The nanobody covered a proline-rich surface of strands and loops on its target, an Ig-like domain-containing protein from Actinomycetes. Nonpolar side chains lay there among hydroxyls, amides and exposed backbone groups.

Target sequence: MPGNLVTQSSTVTCTHQGQAKPASASPRVTAGGQGVILLPTPYTVSGCSYPPQSGGPDATAQWSSGTTRVTSMQQPLAIQGGSGSCLPTGVPLTCTVTQTRVSAT

Starting nanobody: QVQLQESGGGLVQPGGSLRLSCAASGFTAYNSYDSWVRQAPGEGREWVSGINSLNDFEDYADSVKGRFTIARDNVKNTLYLLMDSLKSDDTAVYYCAKKSWYYSDGSLRREKSWGQGTQVTVSS

In silico complex, binder last:
Amino acid sequence: MPGNLVTQSSTVTCTHQGQAKPASASPRVTAGGQGVILLPTPYTVSGCSYPPQSGGPDATAQWSSGTTRVTSMQQPLAIQGGSGSCLPTGVPLTCTVTQTRVSAT
Amino acid sequence: QVQLQESGGGLVQPGGSLRLSCAASGFTAYNSYDSWVRQAPGEGREWVSGINSLNDFEDYADSVKGRFTIARDNVKNTLYLLMDSLKSDDTAVYYCAKKSWYYSDGSLRREKSWGQGTQVTVSS
């Protein structure tokens, strides 16, 4: 199934309301004027409320699935419906808001 | 597979300082969360500190905050724990741990590795 591309300006969070910001974006491909996110791009998570006693707070994250046909720099692109996870807790990474003009497979 | 080797432990007097190191080899991960965990005799493991591989997030257990500093050298692939104002309660085996991802065959995979531990003993 196609999915809307995640960009550097998308709202991406951990399950514990931590805000995830990507370290970089594609230098070649944009959607809505914002760089798309290559699958291996690391995210920094800030503001996660999960305490260390429960295995948190989440500090970093990464997408684990994305596009299956489209690439940039020979890497898949992150999509809103793709899988991702956060460390150290292992909870899902979620894109809740992104652009709706460009989707890919 | 990532291999972790701790060093820098030893015997120190209260109020003293030590620097622990954790060298990573076989490392191919894009991104990781690195931590120090300690275990005193007869106790469970206690998380001490963690840092992301971007070096823009670090955190500490309340028991060590203000006395210990975690750091990573991305060039040397080495994690450090700088321990100041040591107390007898800090006596433990200290382990480094790495949770990481690596990209293989179109899939992003997760890996968790532990070192063998280094003994820190604080006594007069």

Numbering is sequential along each chain and follows no antibody scheme. The target's strand from A59 to W63 ran through the site. On one side, P42, T44 and P57 met the binder's CDR2 loop; on the other, S85, L87 and P88 met CDR3, while CDR1 reached across the middle. All structures and binding effects described here were model predictions, and experiments might show something different. Each trial applied one or more replacements to the running best and was judged against it.

## Trial 1: S100T

The replacement S100T ranked lower than the starting design. Binder S100, in CDR3, had only grazed target L87, yet the threonine variant could not be placed reliably on the target. A branched side chain may have disturbed the loop, though so faint a contact explained little.

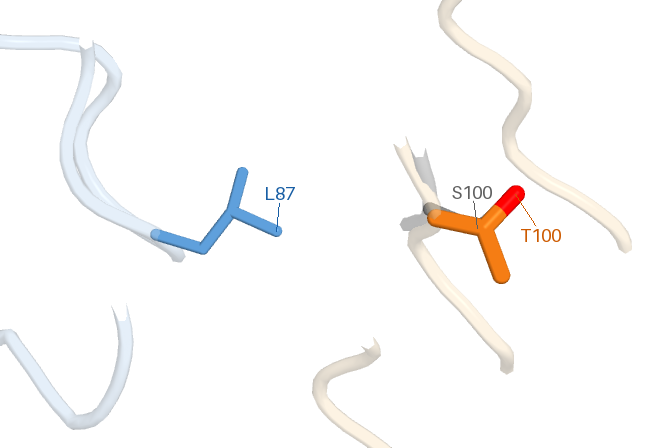
S100T is shown beside target L87, with the old side chain gray, the new one orange and the target's residues blue. Dashes in these pictures mark polar contacts in a single prediction; the description keeps to bonds found in a majority of the models.

## Trial 2: N31Y

N31Y was predicted to be strongly deleterious. In CDR1, binder N31 had rested against target P42 and T60 and formed hydrogen bonds with T60, Q62 and the backbone of A61. Tyrosine was probably too large to reproduce this compact network, and no dependable complex emerged.

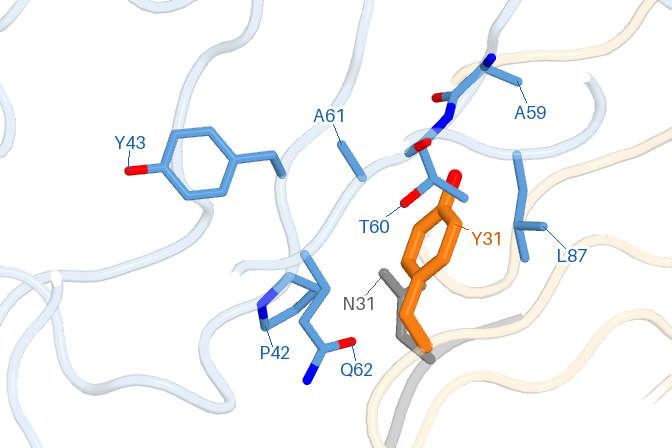
N31Y is overlaid on the earlier pose near target P42, T60, A61 and Q62.

## Trial 3: N31P

At the same position, N31P ranked far lower. Proline has no side-chain group that could replace the asparagine's hydrogen bonds to target T60, A61 and Q62, and it also constrains the backbone. Either feature could have left the binding geometry uncertain.

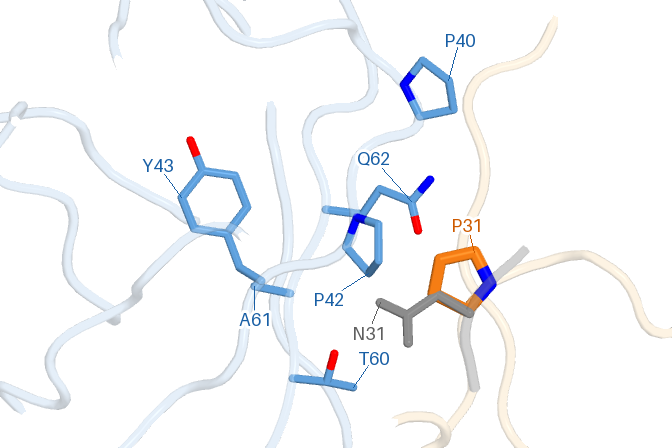
N31P is superimposed on the earlier pose beside target T60, A61 and Q62.

## Trial 4: Y30D+S32N

The pair Y30D+S32N ranked far below the running best. Binder Y30 had lain against target P40, while binder S32 had brushed target T60. Exchanging a ring for a charge beside proline, or crowding the serine's site, might have unsettled the complex, but the effects could not be separated.

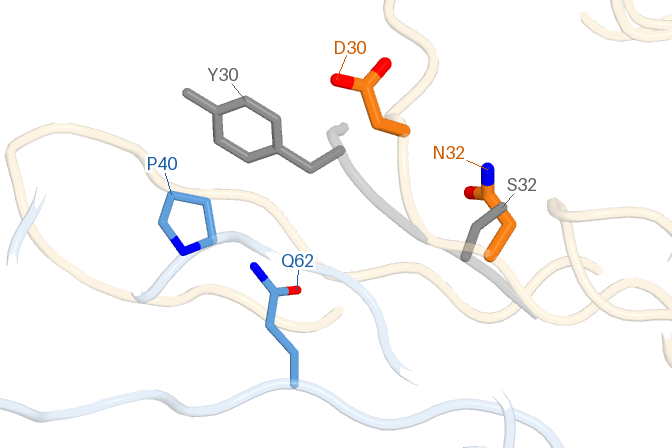
Y30D+S32N is shown with target P40 and Q62.

## Trial 5: N31Y+W101F

A large deleterious effect was predicted for N31Y+W101F. Binder W101, in CDR3, had spanned target T60, A61, Q62, C86 and L87 and hydrogen-bonded to S85, a bond that phenylalanine cannot make. The variant had no reliable placement, but N31Y alone had done the same, so little could be inferred about W101F.

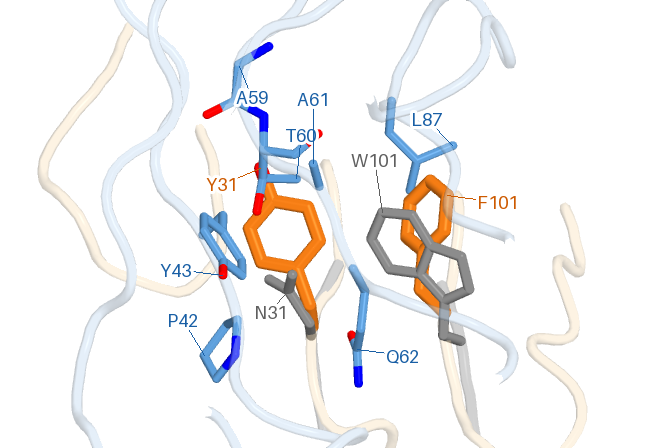
N31Y+W101F is overlaid on the earlier pose among target P42, T60, Q62 and L87.

## Trial 6: N31D+R110Y

N31D+R110Y ranked much lower. Aspartate keeps the shape of binder N31 but loses its donor group and adds a charge, which plausibly disrupted bonding to the target's central strand. Binder R110 had only skimmed target S85 and G90, although its replacement could also have contributed to the poorly defined complex.

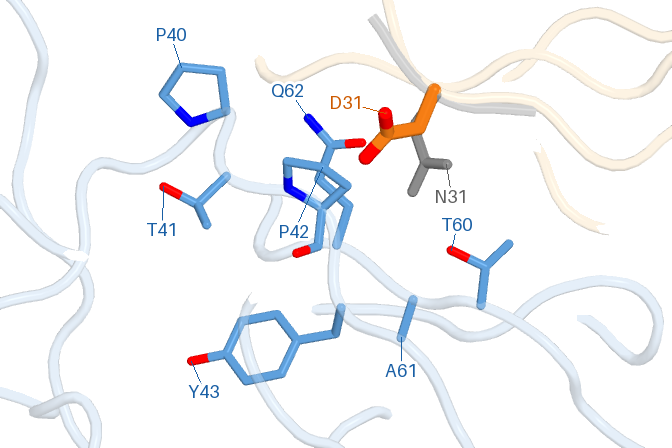
N31D is laid onto the earlier pose near target T60, A61 and Q62.

## Trial 7: Y30H+D59W

Together, Y30H+D59W were predicted to be highly deleterious. Histidine offered target P40 a smaller, more polar ring, while tryptophan added bulk where binder D59, in CDR2, had scarcely reached target P52 and P57. With no trustworthy structure and neither replacement tried alone, the cause remained open.

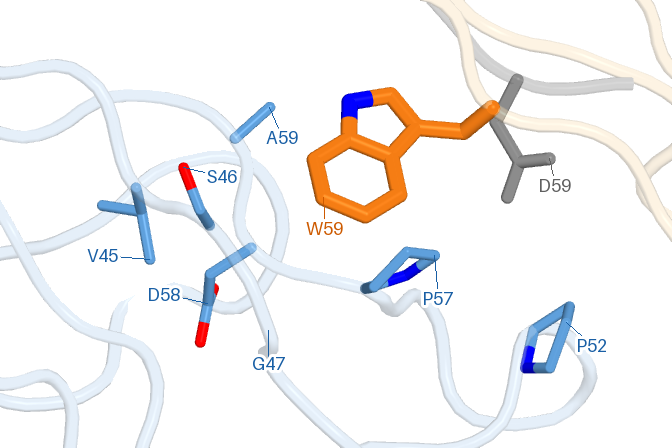
D59W is shown among target P52, P57, D58 and A59.

## Trial 8: Y33M

With Y33M, the design ranked far lower. Binder Y33 had bridged target A59, L87 and P88, joining two parts of the site. Methionine is nonpolar but flexible, and the loss of a well-defined complex suggested that the broad, rigid ring mattered.

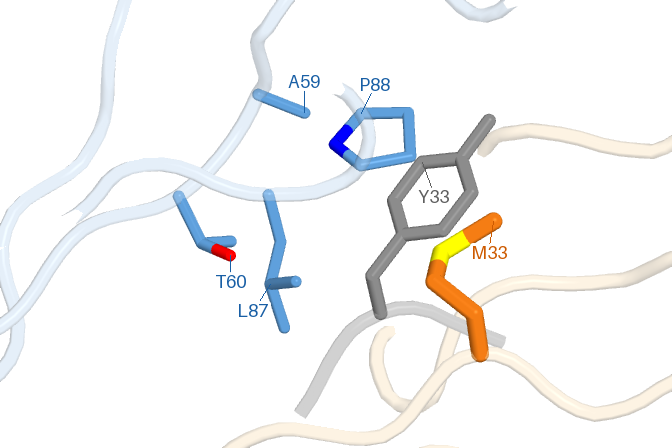
Y33M is shown against target A59, T60, L87 and P88.

## Trial 9: F57L+W101H

The prediction for F57L+W101H was strongly deleterious. Binder F57 had covered target P57 and A59, and binder W101 had stretched from target T60 to L87. Both replacements shrank the surface available for packing, and either or both could have accounted for the uncertain placement.

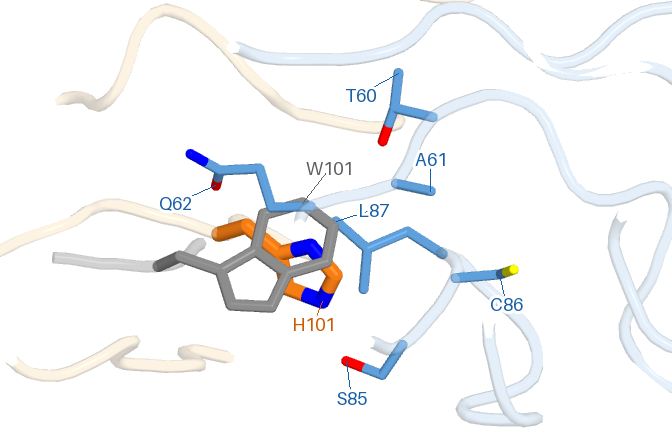
W101H is shown with target T60, Q62, S85 and L87.

## Trial 10: S32H+N52Q

S32H+N52Q ranked far beneath the running best. Binder N52 had sat against target A59 and T60, hydrogen-bonding to the backbone of A59. Glutamine's extra methylene may have pushed the amide out of register, while histidine may have crowded binder position 32. No reliable structure distinguished these possibilities.

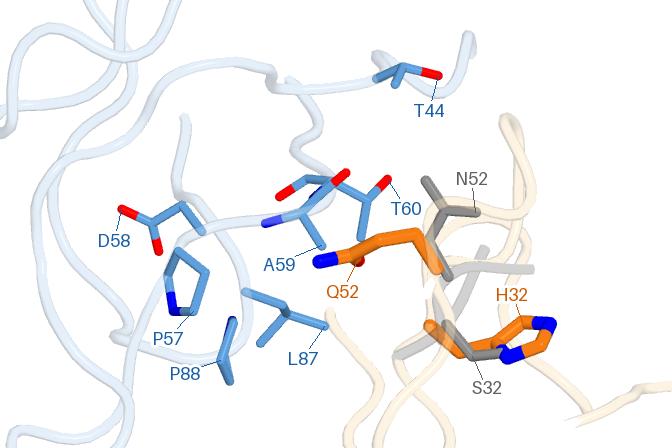
S32H+N52Q is overlaid on the earlier pose near target A59, T60 and L87.

## Trial 11: D59S

D59S was predicted to be neutral. Binder D59 had made glancing contact with target P52 and P57, whereas serine settled against P57. The negative charge therefore appeared dispensable, but the closer contact brought no evident advantage. The starting design remained the running best.

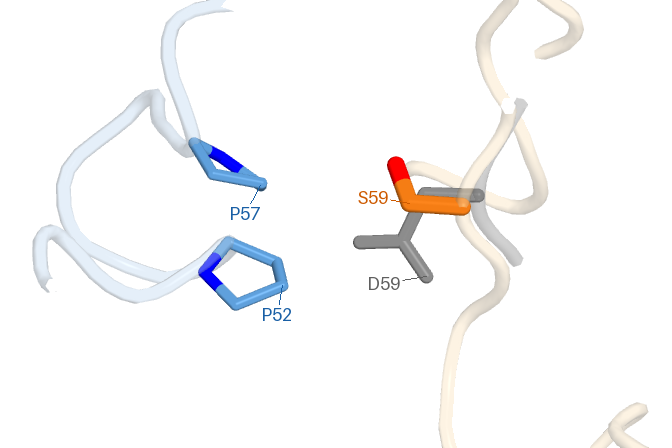
D59S is shown beside target P52 and P57.

## Trial 12: L54W+S100E

The combination L54W+S100E ranked much lower. Binder L54 had fitted against target P42 and T44, where tryptophan may have been too bulky. Glutamate at binder position 100 also brought a charge near the nonpolar target L87. Either could explain why the variant found no clear orientation.

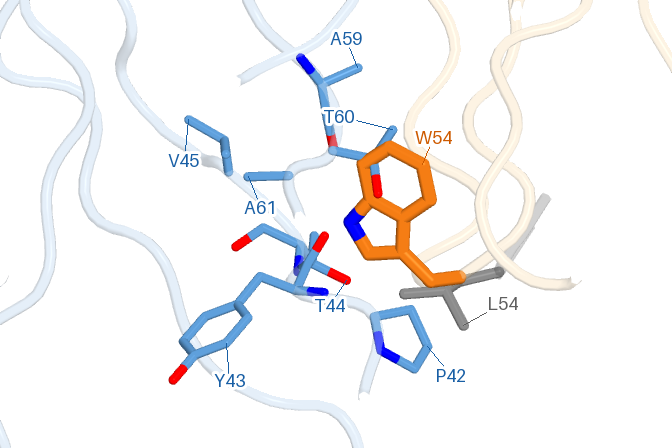
L54W is superimposed on the earlier pose beside target P42, Y43 and T44.

## Trial 13: D56I

On its own, D56I was predicted to be severely deleterious. Binder D56, in CDR2, had both touched target T44 and hydrogen-bonded to it. Isoleucine's side chain cannot accept that bond, a likely reason why the complex became ill-defined.

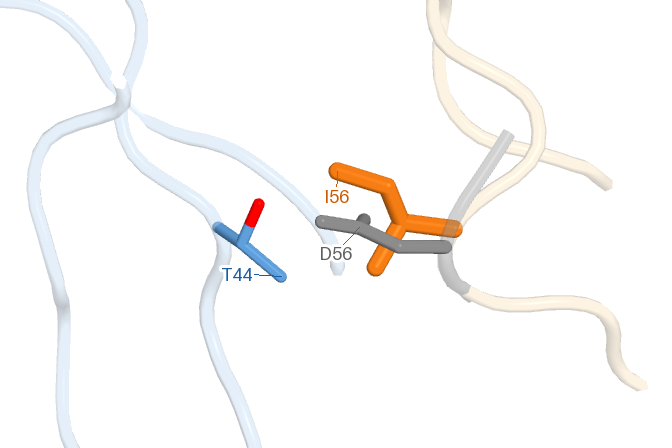
D56I is laid onto the earlier pose next to target T44.

## Trial 14: Y30Q+F57W

Y30Q+F57W ranked higher and became the running best. Binder W57 kept the packing against target P57 and A59 and added a hydrogen bond to the backbone of V45, which an indole NH can donate and a phenyl ring cannot. Binder Q30 gave up the contact with target P40 and found no stable partner. The contacts made tryptophan a plausible source of the gain, but neither replacement was tested alone.

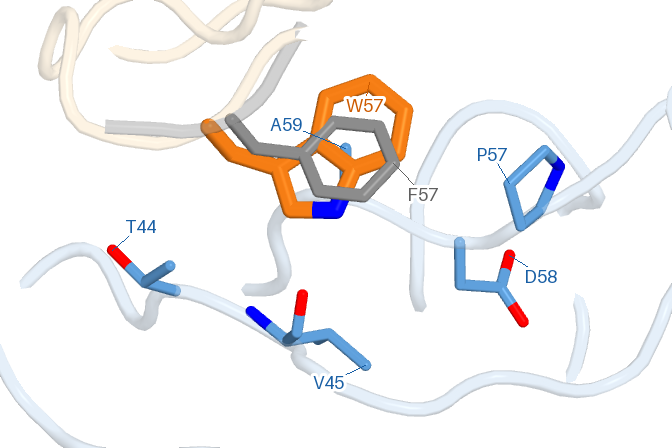
F57W is shown with target V45, P57 and A59.

## Trial 15: S100F

Added to that design, S100F was predicted to be beneficial and was carried forward. Like serine, phenylalanine only grazed target L87, so the contacts did not explain the gain. Since threonine had ranked lower here in the starting design, added size alone seemed insufficient; an effect on the shape of CDR3 was possible.

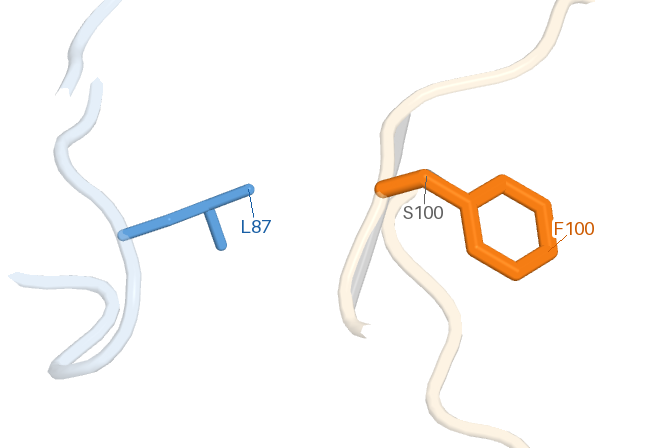
S100F is shown next to target L87.

## Trial 16: D56L

D56L ranked far lower than the new running best. Like isoleucine, leucine removed the binder's carboxylate from beside target T44 and left no dependable complex. The same result from two differently branched side chains pointed toward a need for polarity.

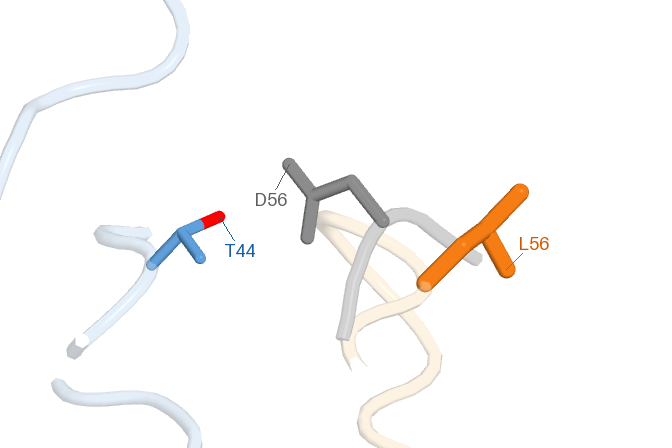
D56L is overlaid on the earlier pose beside target T44.

## Trial 17: D59I

For D59I, the predicted effect was strongly deleterious. Binder D59 now only brushed target P57, too little contact to explain the loss of a reliable placement. Serine had been tolerated earlier, so isoleucine's nonpolar bulk seemed a likelier cause than the missing charge.

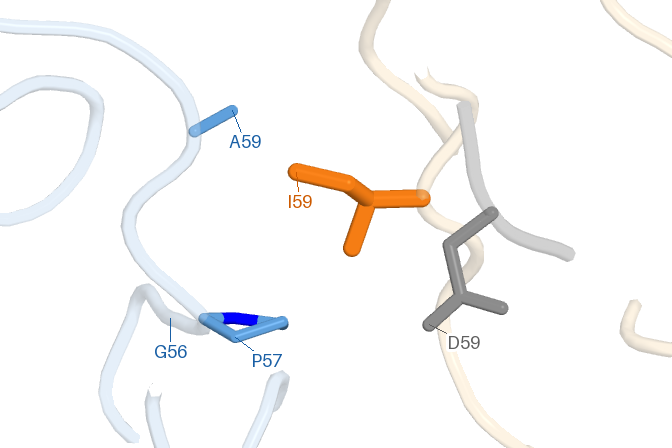
D59I is shown near target G56, P57 and A59.

## Trial 18: K99L

K99L sent the design far lower in the ranking. Binder K99, in CDR3, had lain along target L87 and P88 and hydrogen-bonded to the backbone of P88. Leucine retains hydrocarbon character but lacks lysine's reach and amino group, which may be why the complex could no longer be modelled with confidence.

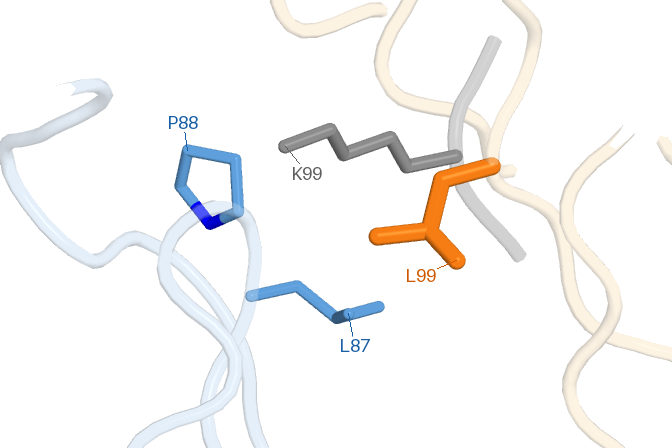
K99L is shown against target L87 and P88.

## Trial 19: W101L

W101L ranked higher and was kept. Leucine retained only the contact with target L87, giving up tryptophan's packing against T60, A61, Q62 and C86 and its hydrogen bond to S85.

Other contacts shifted as well. Binder Y103 gained packing against target P40 and a hydrogen bond to the backbone of L39, and binder N31 recovered the bond to target Q62 seen in the starting design. In exchange, binder N31 drew away from target P42, binder K99 left target L87, and binder W57 lost its bond to target V45. The smaller side chain may have let neighbouring residues settle more favorably, suggesting that a residue with extensive contacts need not be the best occupant of its position.

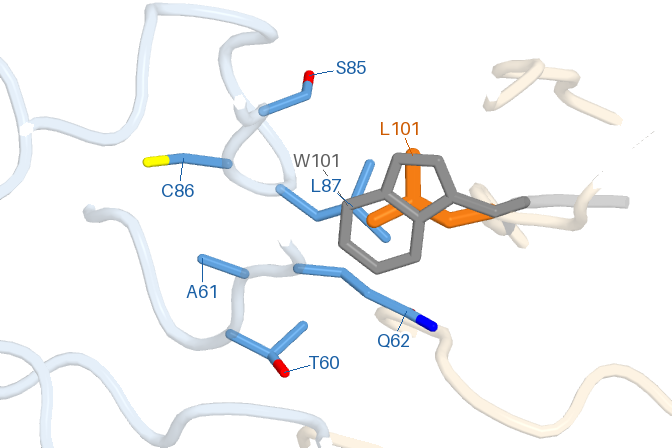
W101L is shown among target T60, Q62, S85 and L87.

## The resulting design

The best design overall carried Y30Q+F57W+S100F+W101L. It ranked far higher than the start, and its interface was predicted with confidence.

Final nanobody: QVQLQESGGGLVQPGGSLRLSCAASGFTAQNSYDSWVRQAPGEGREWVSGINSLNDWEDYADSVKGRFTIARDNVKNTLYLLMDSLKSDDTAVYYCAKKFLYYSDGSLRREKSWGQGTQVTVSS

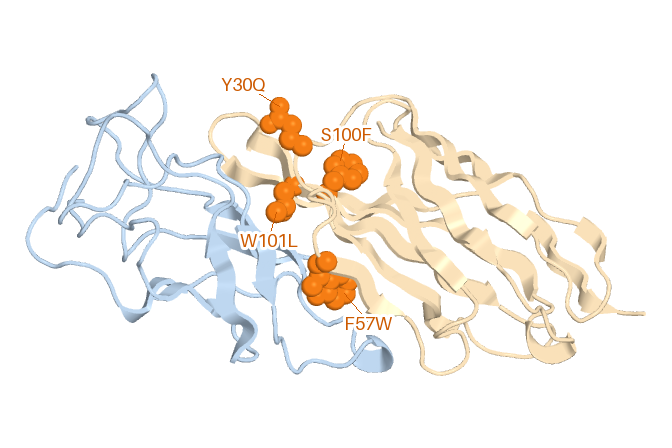
The whole final complex is shown with the target pale blue, the binder pale orange and the side chains that differ from the start as orange spheres.

The predictions favored a binder that combined precisely placed polar groups with packing over the target's prolines, alanine and leucines. Short amides at binder N31 and N52 bonded to the target's central strand, binder D56 supplied an acceptor for target T44, and binder K99 extended a donor to the backbone of target P88. Around them, the binder's aromatic Y33 covered target A59, L87 and P88, its W57 covered target P57 and A59, and its W47 and L54 met target P52 and P42, respectively.

In CDR3, the predictions preferred leucine to tryptophan at position 101 and phenylalanine to serine at position 100. In that setting, binder Y103 hydrogen-bonded to target Q62 and the backbones of L39 and W63, binder L108 lay against target Q62 and S64, and binder R110 rested on target L87 and G90.

On the binder, the predictions argued against tyrosine or proline at 31, methionine in place of the ring at 33, threonine at 100, and branched hydrocarbon side chains at 56, 59 or 99. They favored keeping the hydrogen-bonding groups at 31, 52, 56 and 99 and a small polar residue at 59, while adjusting the size and shape of the packing residues around them.